Client: The target is TsaE, the tRNA threonylcarbamoyladenosine biosynthesis protein, from Desulfobotulus, and the binder is a 75-residue minibinder.
Target sequence: METLSITRKSHSPEESFRLAESLGLRIQTPCRIALYGDLGAGKTHFVQGLASGLGVAEGSYVTSPSYALIHSYEARLPLHHADLYRLSHSDEVFDIGLYELMASEAVTVVEWAERMEGMEIFDLEIRIEIHGESERTIRAQASGLHFQDLLRSWQQVSHPE
Starting binder, the first parent: QRRRRITKSIAIRDEENNLIFVLKYVDEDGKERVRITVIDPYGKTTELSEEELKELLEKDPRLKERYEEVLKLLE

Backbone model:
């Protein structure tokens, strides 16, 4: 019904990873995530944390899928990681595959999601903002009670020391 | 070689946060196709026919505002 927005601050790459990991630990149902941030904001690093929280094996190498490729990983819920940086929305080879994955029982994280039409497809929107060399603000937004409850639970997580 | 080309999409969320996703595309044979998926908040998916979508849109007053938009896509 209403939208909930939550902000987490991060002072290091390690803190950003652990915040993402704590979110991944809490995701228990399929989820479509739009991930925003400028180049160098740490989007792929955030996805590495999410992957850890979802239970992707530690030896798996989570990397940015450039050129609109999708990388998929086995986990508690399968993780599909897409990067639309170079994609035109009229060039649909990867988009058609992505839409089918977004309808599956999985967690799908889409970097540069603004290249897609129909933003209502996403359950969560996460924006990473740069405020210094190691300083980031991670803003998460959800609509609907189910994913708002996820964010409320995530908000209760203490920062690691 | 590319298999599909998306020409239009509509995403509609109802009051229960179900996602109704309508995708119009050109298949590998050059024919226009429509795929309609409903995804509940817990991730369960159901595919609908065009007839089932029209029935859903007619029955739900909150979705009637999007009825003209969807009918245009289904043409």
């Amino acid at each position: 019904m209403e939208t909930l927005s939550i902000t987490r601050k991060s002072h290091s790459p390690e803190e950003s990873f652990r915040l993402a990991e704590s979110l991944g630990l809490r995701i228990q149902t399929p989820c479509r995530i739009a991930l925003y941030g400028d180049l160098g904001a740490g989007k792929t690093h955030f996805v590495q944390g999410l992957a850890s929280g979802l239970g992707v094996a530690e030896g798996s190498y989570v990397t940015s899928p450039s050129y609109a490729l999708i990388h998929s990983y086995e986990a508690r819920l399968p993780l599909h990681h897409a990067d639309l940086y170079r994609l035109s929305h009229s060039d649909e080879v990867f988009d058609i595959g992505l839409y089918e994955l977004m309808a599956s029982e999985a967690v799908t994280v889409v970097e540069w999601a603004e290249r897609m039409e129909g933003m209502e497809i996403f359950d969560l929107e996460i924006r990473i903002e740069i405020h210094g060399e190691s300083e980031r603000t991670i803003r998460a937004q959800a609509s609907g009670l189910h994913f708002q409850d996820l964010l409320r639970s995530w908000q209760q997580v203490s920062h690691p020391e | 070689q590319r298999r599909r080309r998306i020409t239009k999409s509509i995403a509609i969320r109802d009051e229960e946060n179900n996602l109704i996703f309508v995708l119009k595309y050109v298949d590998e044979d050059g024919k226009e196709r429509v795929r309609i998926t409903v995804i509940d908040p817990y991730g369960k998916t159901t595919e609908l026919s065009e007839e089932e979508l029209k029935e859903l849109l007619e029955k739900d007053p909150r979705l009637k505002e999007r009825y003209e938009e969807v009918l245009k896509l289904l043409e």
Structures and effects alike are computed by models here, and no experiment has tested any of them. In the first mutant, L23 on the binder's strand 2 becomes phenylalanine, L23F. How does it fare?

Consultant: Predicted binding is stronger, so L23F joins the parent. The starting binder has no reliable modelled placement, so L23's old contacts are unknown. F23 lies against the target's Y99, E100 and A103. A likely reason is that a large aromatic side chain suits the neighbouring Y99.

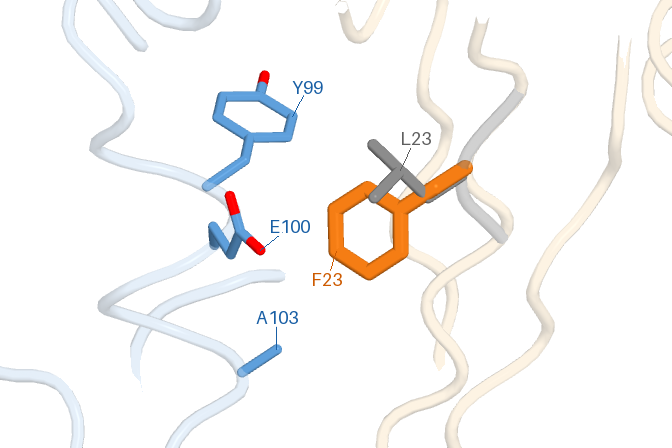
Close-up of L23F with target residues Y99, E100 and A103; the old side chain is gray, the new one orange and the target blue. Each close-up shows one of several predicted models, with close polar atoms joined by dashes; the description keeps to bonds found in a majority of the models.

Client: The next mutant combines R13Y on strand 1, L19A on strand 2 and K44M on strand 4.

Consultant: It is far inferior by the score, and the parent stays. In the parent, R13 forms a salt bridge with the target's D123, hydrogen-bonds through its side chain to the backbone of E120, I121 and F122, and rests on M1, despite the like charge of R32 nearby. L19 covers the target's R32 and I121, while K44 only grazes E105. The mutant has no trustworthy pose, so its new contacts are unknown. Tyrosine cannot replace arginine's positive charge, which may contribute, but the three substitutions can't be separated.

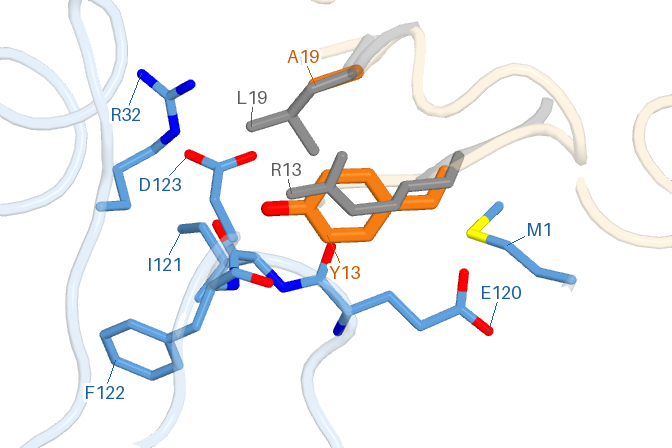
Close-up of R13Y and L19A with target residues M1, R32, E120, I121, F122 and D123.

Client: What about a single substitution on strand 3, I39Y?

Consultant: It is expected to reduce affinity greatly, so I39 is kept. That isoleucine sits against the target's A103. The model can't place the mutant dependably, so what Y39 would touch is unknown. Tyrosine is larger and more polar than isoleucine, and may simply not fit there.

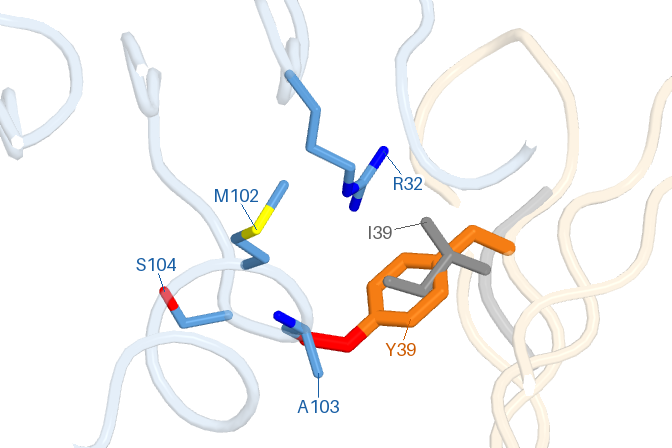
Close-up of I39Y with target residues R32, M102, A103 and S104.

Client: Now R13N together with N17F, on strands 1 and 2.

Consultant: Predicted binding is much weaker, and neither substitution is kept. R13 brings the same salt bridge to the target's D123 and the same backbone hydrogen bonds as before; N17 rests on M1. No dependable pose emerges for the mutant. Asparagine is shorter than arginine and uncharged, so it can't keep the salt bridge, but N17F could be equally responsible.

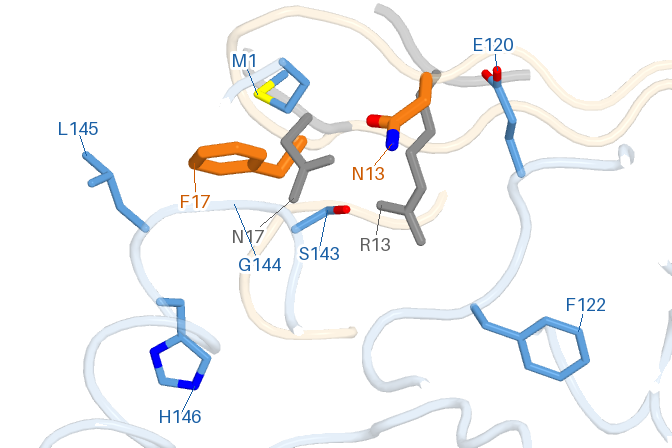
Close-up of R13N and N17F with target residues M1, E120, F122, S143, G144, L145 and H146.

Client: Next is a loop position: Y42A.

Consultant: This mutant is inferior by the score, though not drastically, and Y42 remains. Y42 lies against the target's H146; A42 merely grazes T29. Farther away, the binder's R62 also loses its contact with the target's M1. Alanine is probably too small to cover H146.

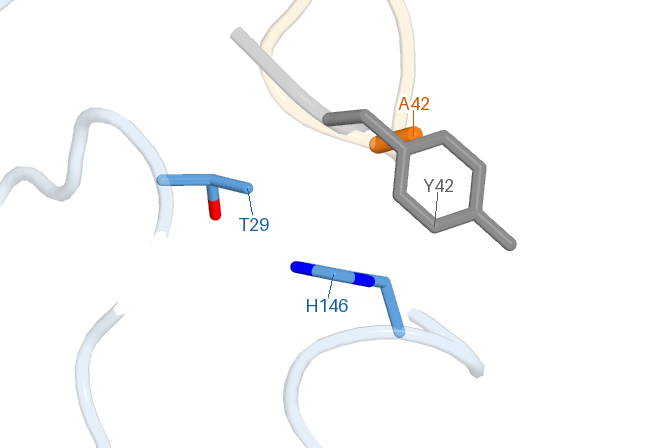
Close-up of Y42A with target residues T29 and H146.

Client: And lysine at the same position, Y42K?

Consultant: Affinity is again expected to drop, and the parent is unchanged. K42 makes only slight contact with the target's T29, P30 and H146, and both N17 and R62 of the binder come away from M1. Lysine is long enough to reach but has no aromatic ring, which may be what H146 favors.

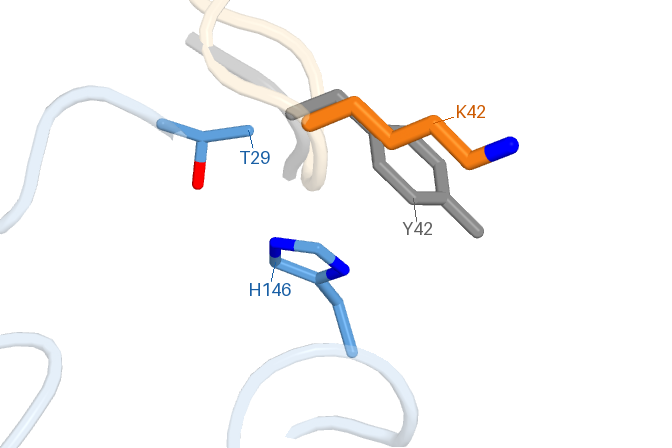
Close-up of Y42K with target residues T29 and H146.

Client: Then Y42F, paired with R62I on helix 2.

Consultant: Predicted binding is weaker here too, so both original residues stay. F42 still lies against the target's H146, as Y42 does. I62, however, has no lasting contact with the target, whereas R62 rests on M1. Losing that contact may explain the drop, but the pair doesn't show whether the tyrosine's hydroxyl matters as well.

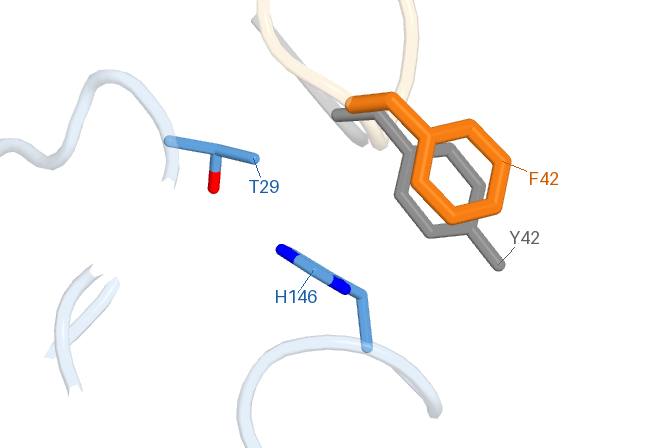
Close-up of Y42F with target residues T29 and H146.

Client: The next mutant places three valines: A11V on strand 1, F21V on strand 2 and G43V on strand 4.

Consultant: By the score it is far inferior, and none of the valines is adopted. A11 sits on the target's I121, F21 covers M102, A103 and I121, and G43 just brushes P30 and E105. The mutant's pose is too uncertain to read. Valine is smaller than phenylalanine and may cover less at position 21, but it is also bulkier than alanine or glycine, so the fault could lie at any of the three.

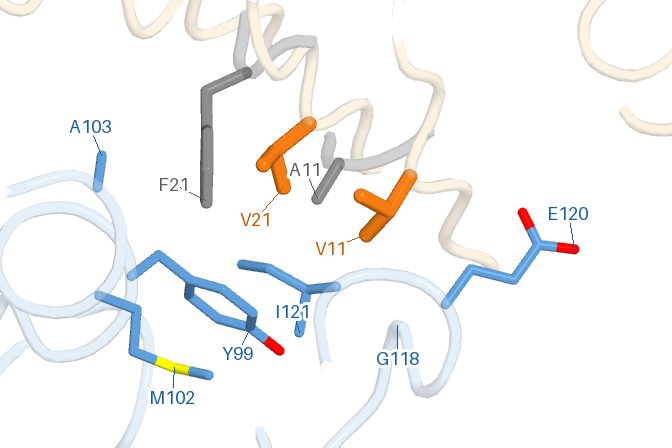
Close-up of A11V and F21V with target residues Y99, M102, A103, G118, E120 and I121.

Client: How about I6N and R13Y on strand 1, with G43W on strand 4?

Consultant: A large loss of affinity is predicted, and the parent holds. I6 rests on the target's E100, R13 has its salt bridge to D123, and G43 has only slight contacts. The mutant yields no usable pose. Asparagine gives up isoleucine's greasy surface and tyrosine gives up arginine's charge; either could hurt, as could the bulky tryptophan.

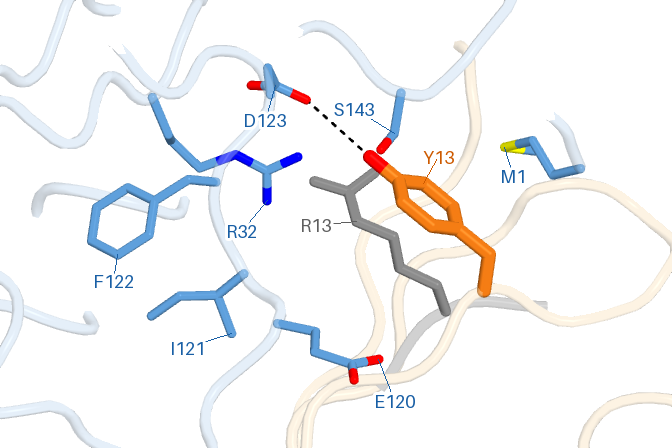
Close-up of R13Y with target residues M1, R32, E120, I121, F122, D123 and S143.

Client: Position 43 on its own, then: G43N.

Consultant: Predicted binding is essentially unchanged, so G43 stays. N43 gains a good deal: hydrogen bonds to the target's T29 and R32 and to the backbone of P30, plus contact with H146 and F147. Elsewhere, though, L19 comes off R32 and R13 loses its hydrogen bond to the backbone of I121. The gains and losses may roughly cancel.

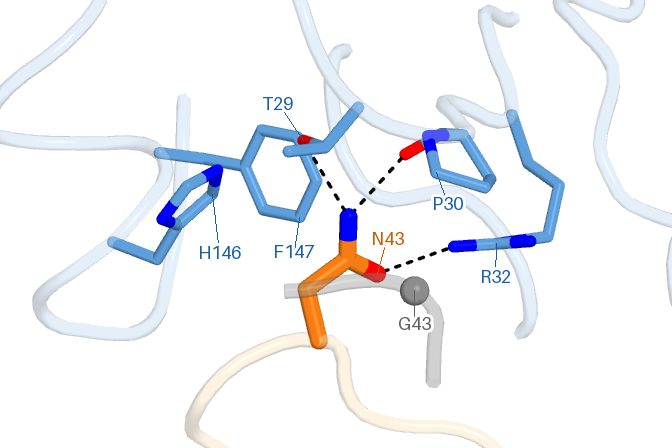
Close-up of G43N with target residues T29, P30, R32, H146 and F147.

Client: Next, I6M on strand 1 with I39P on strand 3.

Consultant: The mutant is far inferior by the score, and both isoleucines remain. I6 lies against the target's E100 and I39 against A103. No believable pose is available for comparison. Proline is a poor fit for most β-strands, so I39P is a plausible culprit, but I6M isn't cleared.

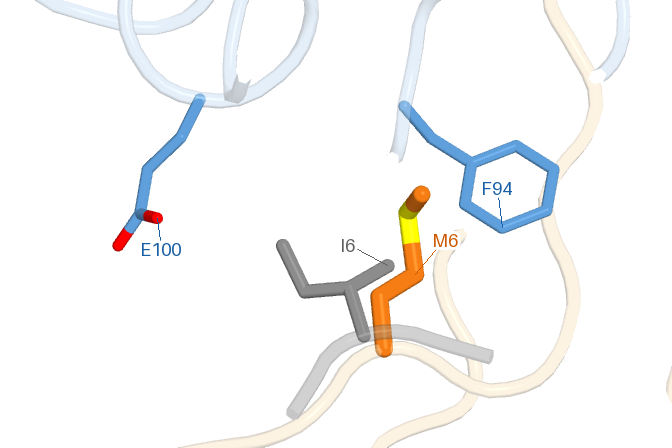
Close-up of I6M with target residues F94 and E100.

Client: F21 comes up again, this time alone, as F21M.

Consultant: It is expected to enhance affinity, and the parent now carries F21M as well as L23F. F21 touches the target's M102, A103 and I121; M21 keeps the last two and exchanges M102 for Y99. A11 also gains a backbone-to-backbone hydrogen bond with E120. Methionine is still large and apolar but more flexible than phenylalanine, which may help it settle here.

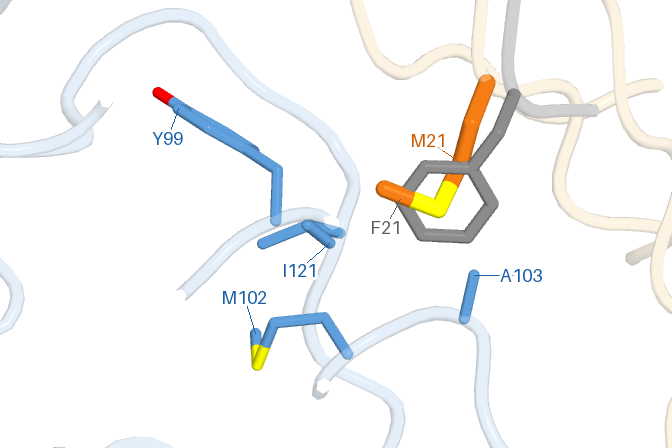
Close-up of F21M with target residues Y99, M102, A103 and I121.

Client: Against that parent, what does L19F do on strand 2?

Consultant: Predicted binding is far weaker, so L19 is retained. It sits on the target's R32 and I121. The model finds no firm placement for the mutant, so F19's contacts can't be described. Phenylalanine is bulkier than leucine, and there may be no room for it.

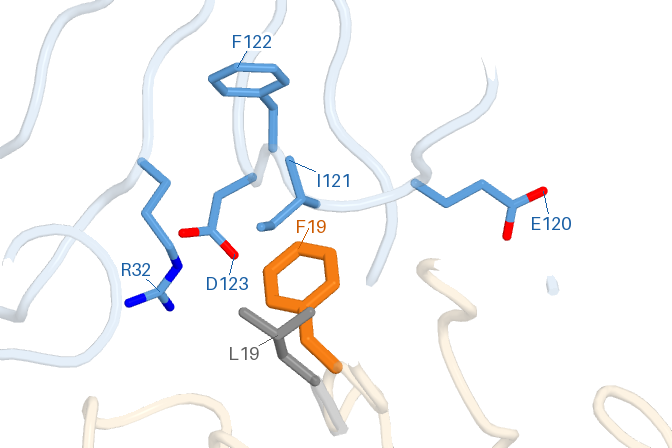
Close-up of L19F with target residues R32, E120, I121, F122 and D123.

Client: The next mutant pairs S9V on strand 1 with T45R on strand 4.

Consultant: This one is superior by the score, and both substitutions enter the parent. S9 touches only the target's F94, while V9 reaches F94, Y99 and M119. T45 scarcely meets A103; R45's side chain hydrogen-bonds to that residue's backbone. An apolar side chain suits the greasy surroundings of position 9, but the pair doesn't reveal which change matters more.

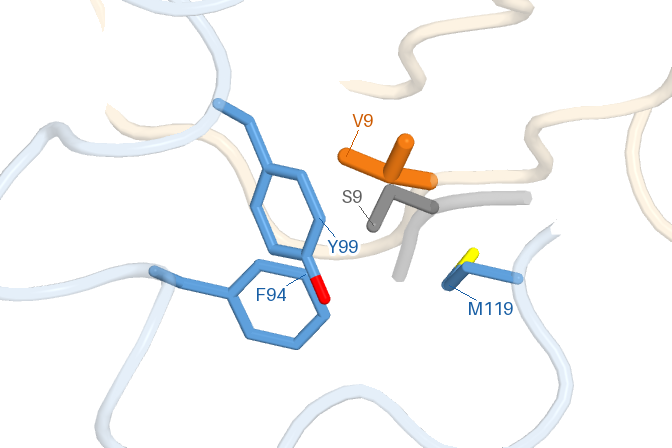
Close-up of S9V with target residues F94, Y99 and M119.

Client: Now R3G near the start of the chain, L19F, and Y42K in the loop.

Consultant: Affinity is predicted to fall sharply, and nothing is carried forward. R3 has no lasting contact with the target, L19 covers R32 and I121, and Y42 now lies against both T29 and H146. The mutant's pose can't be relied on. L19F alone already does great predicted harm, so it may well account for most of this.

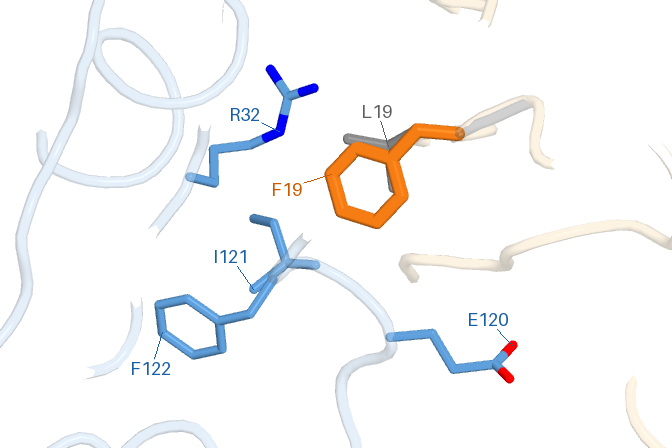
Close-up of L19F with target residues R32, E120, I121 and F122.

Client: What of I6L and V9F on strand 1, with R35Y on strand 3?

Consultant: Predicted binding is stronger, and all three join the parent. L6 keeps the target's F94 and trades E100 for Y99. F9 holds V9's contacts with F94, Y99 and M119 and adds I121. R35 only skims E100, and Y35 has no lasting contact. Elsewhere, Y25 gains a hydrogen bond to E100. The larger apolar surface at position 9 is a likely contributor, though the three aren't separated.

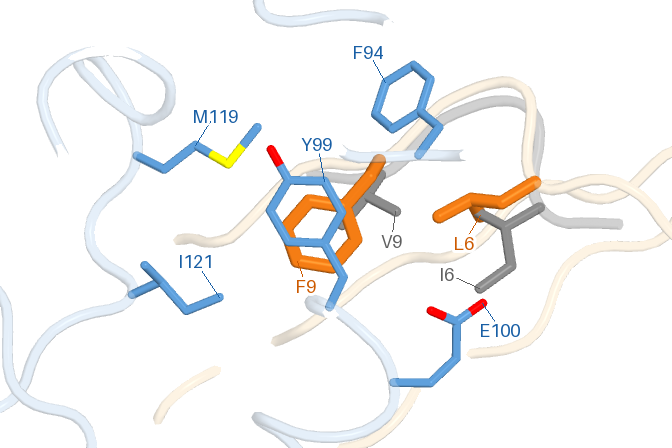
Close-up of I6L and V9F with target residues F94, Y99, E100, M119 and I121.

Client: Position 23 returns with a single substitution, F23M.

Consultant: The mutant is inferior by the score, so F23 stays. F23 rests on the target's Y99 and E100, but M23 holds no steady contact. Its neighbour M21 also comes off M102 and I121, while P41 gains H146. Methionine lacks the aromatic ring that seems to suit Y99.

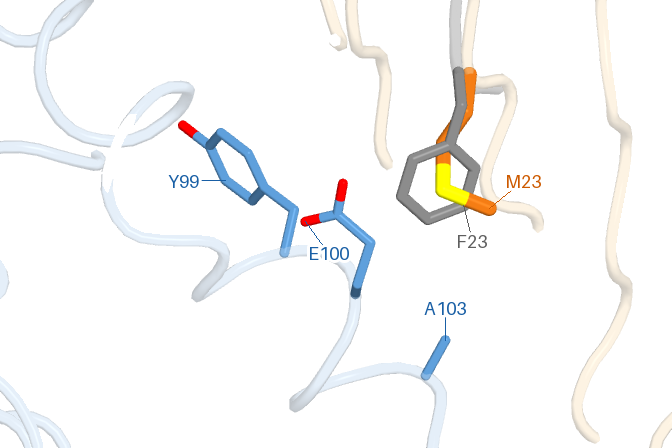
Close-up of F23M with target residues Y99, E100 and A103.

Client: And A11S, N17D and R45E together, on strands 1, 2 and 4?

Consultant: Affinity is expected to drop severely, and the parent keeps A11, N17 and R45. S11 stays on the target's I121 but swaps its backbone hydrogen bond with E120 for a side-chain one to the backbone of M119. D17 gains contacts with H146 and F147, yet sits near D123, which has the same charge. E45 just grazes A103, where R45 hydrogen-bonds to the backbone. Repulsion between D17 and D123 may outweigh the gains, but the blame can't be assigned.

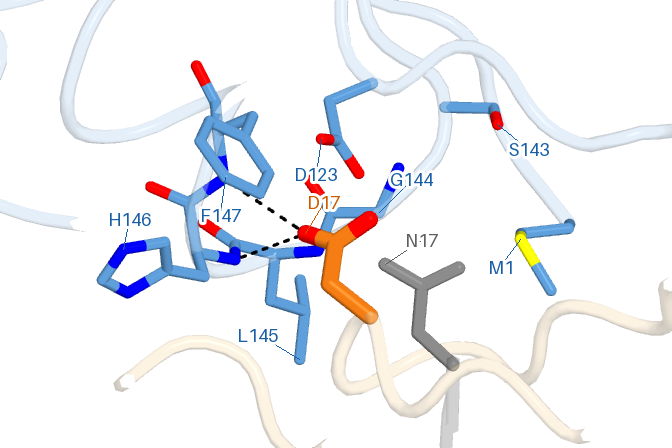
Close-up of N17D with target residues M1, D123, S143, G144, L145, H146 and F147.

Client: Which design stands as the best overall?

Consultant: The current parent, with I6L, S9F, F21M, L23F, R35Y and T45R relative to the start. Its predicted binding is far stronger than the starting binder's, and its modelled pose is confident.
Final binder sequence: QRRRRLTKFIAIRDEENNLIMVFKYVDEDGKERVYITVIDPYGKRTELSEEELKELLEKDPRLKERYEEVLKLLE

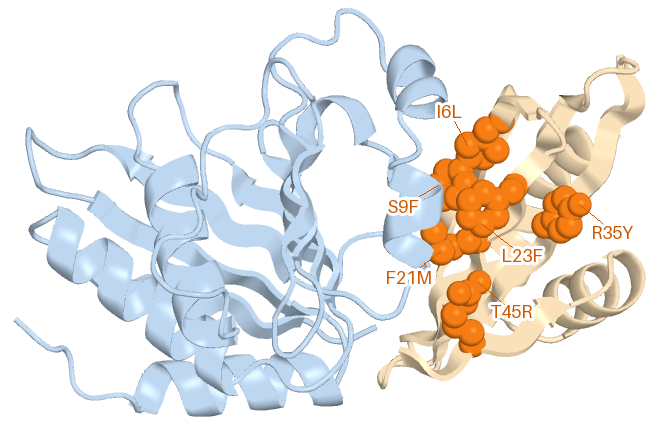
The whole final complex, target pale blue and binder pale orange, with the side chains that differ from the start as orange spheres.

Client: So what does this target want from a binder?

Consultant: The predictions favor a broad apolar face on strands 1 and 2, set against the target's F94, Y99, M102, A103, M119 and I121. Position 23 wants an aromatic: phenylalanine outdoes both leucine and methionine. Position 21 favors methionine over phenylalanine. Leucine at 6 and phenylalanine at 9 look good, though they arrive together. Fit matters as much as greasiness: keep leucine at 19, where phenylalanine alone does great predicted harm, and isoleucine at 39, where tyrosine does the same.

Around that face, polar groups have specific jobs. R13 meets D123 and the nearby backbone, and its replacements fare badly, though only in combinations. R62 and R66 form salt bridges with E120, and R45 holds the backbone of A103. Y42 covers H146; alanine and lysine are both weaker there. At 17, uncharged asparagine looks safer than aspartate beside D123, though that too is tested only in company. Avoid giving up these arginines, adding negative charge near D123, or assuming that new contacts guarantee a gain: G43N makes several and is predicted to bind no better.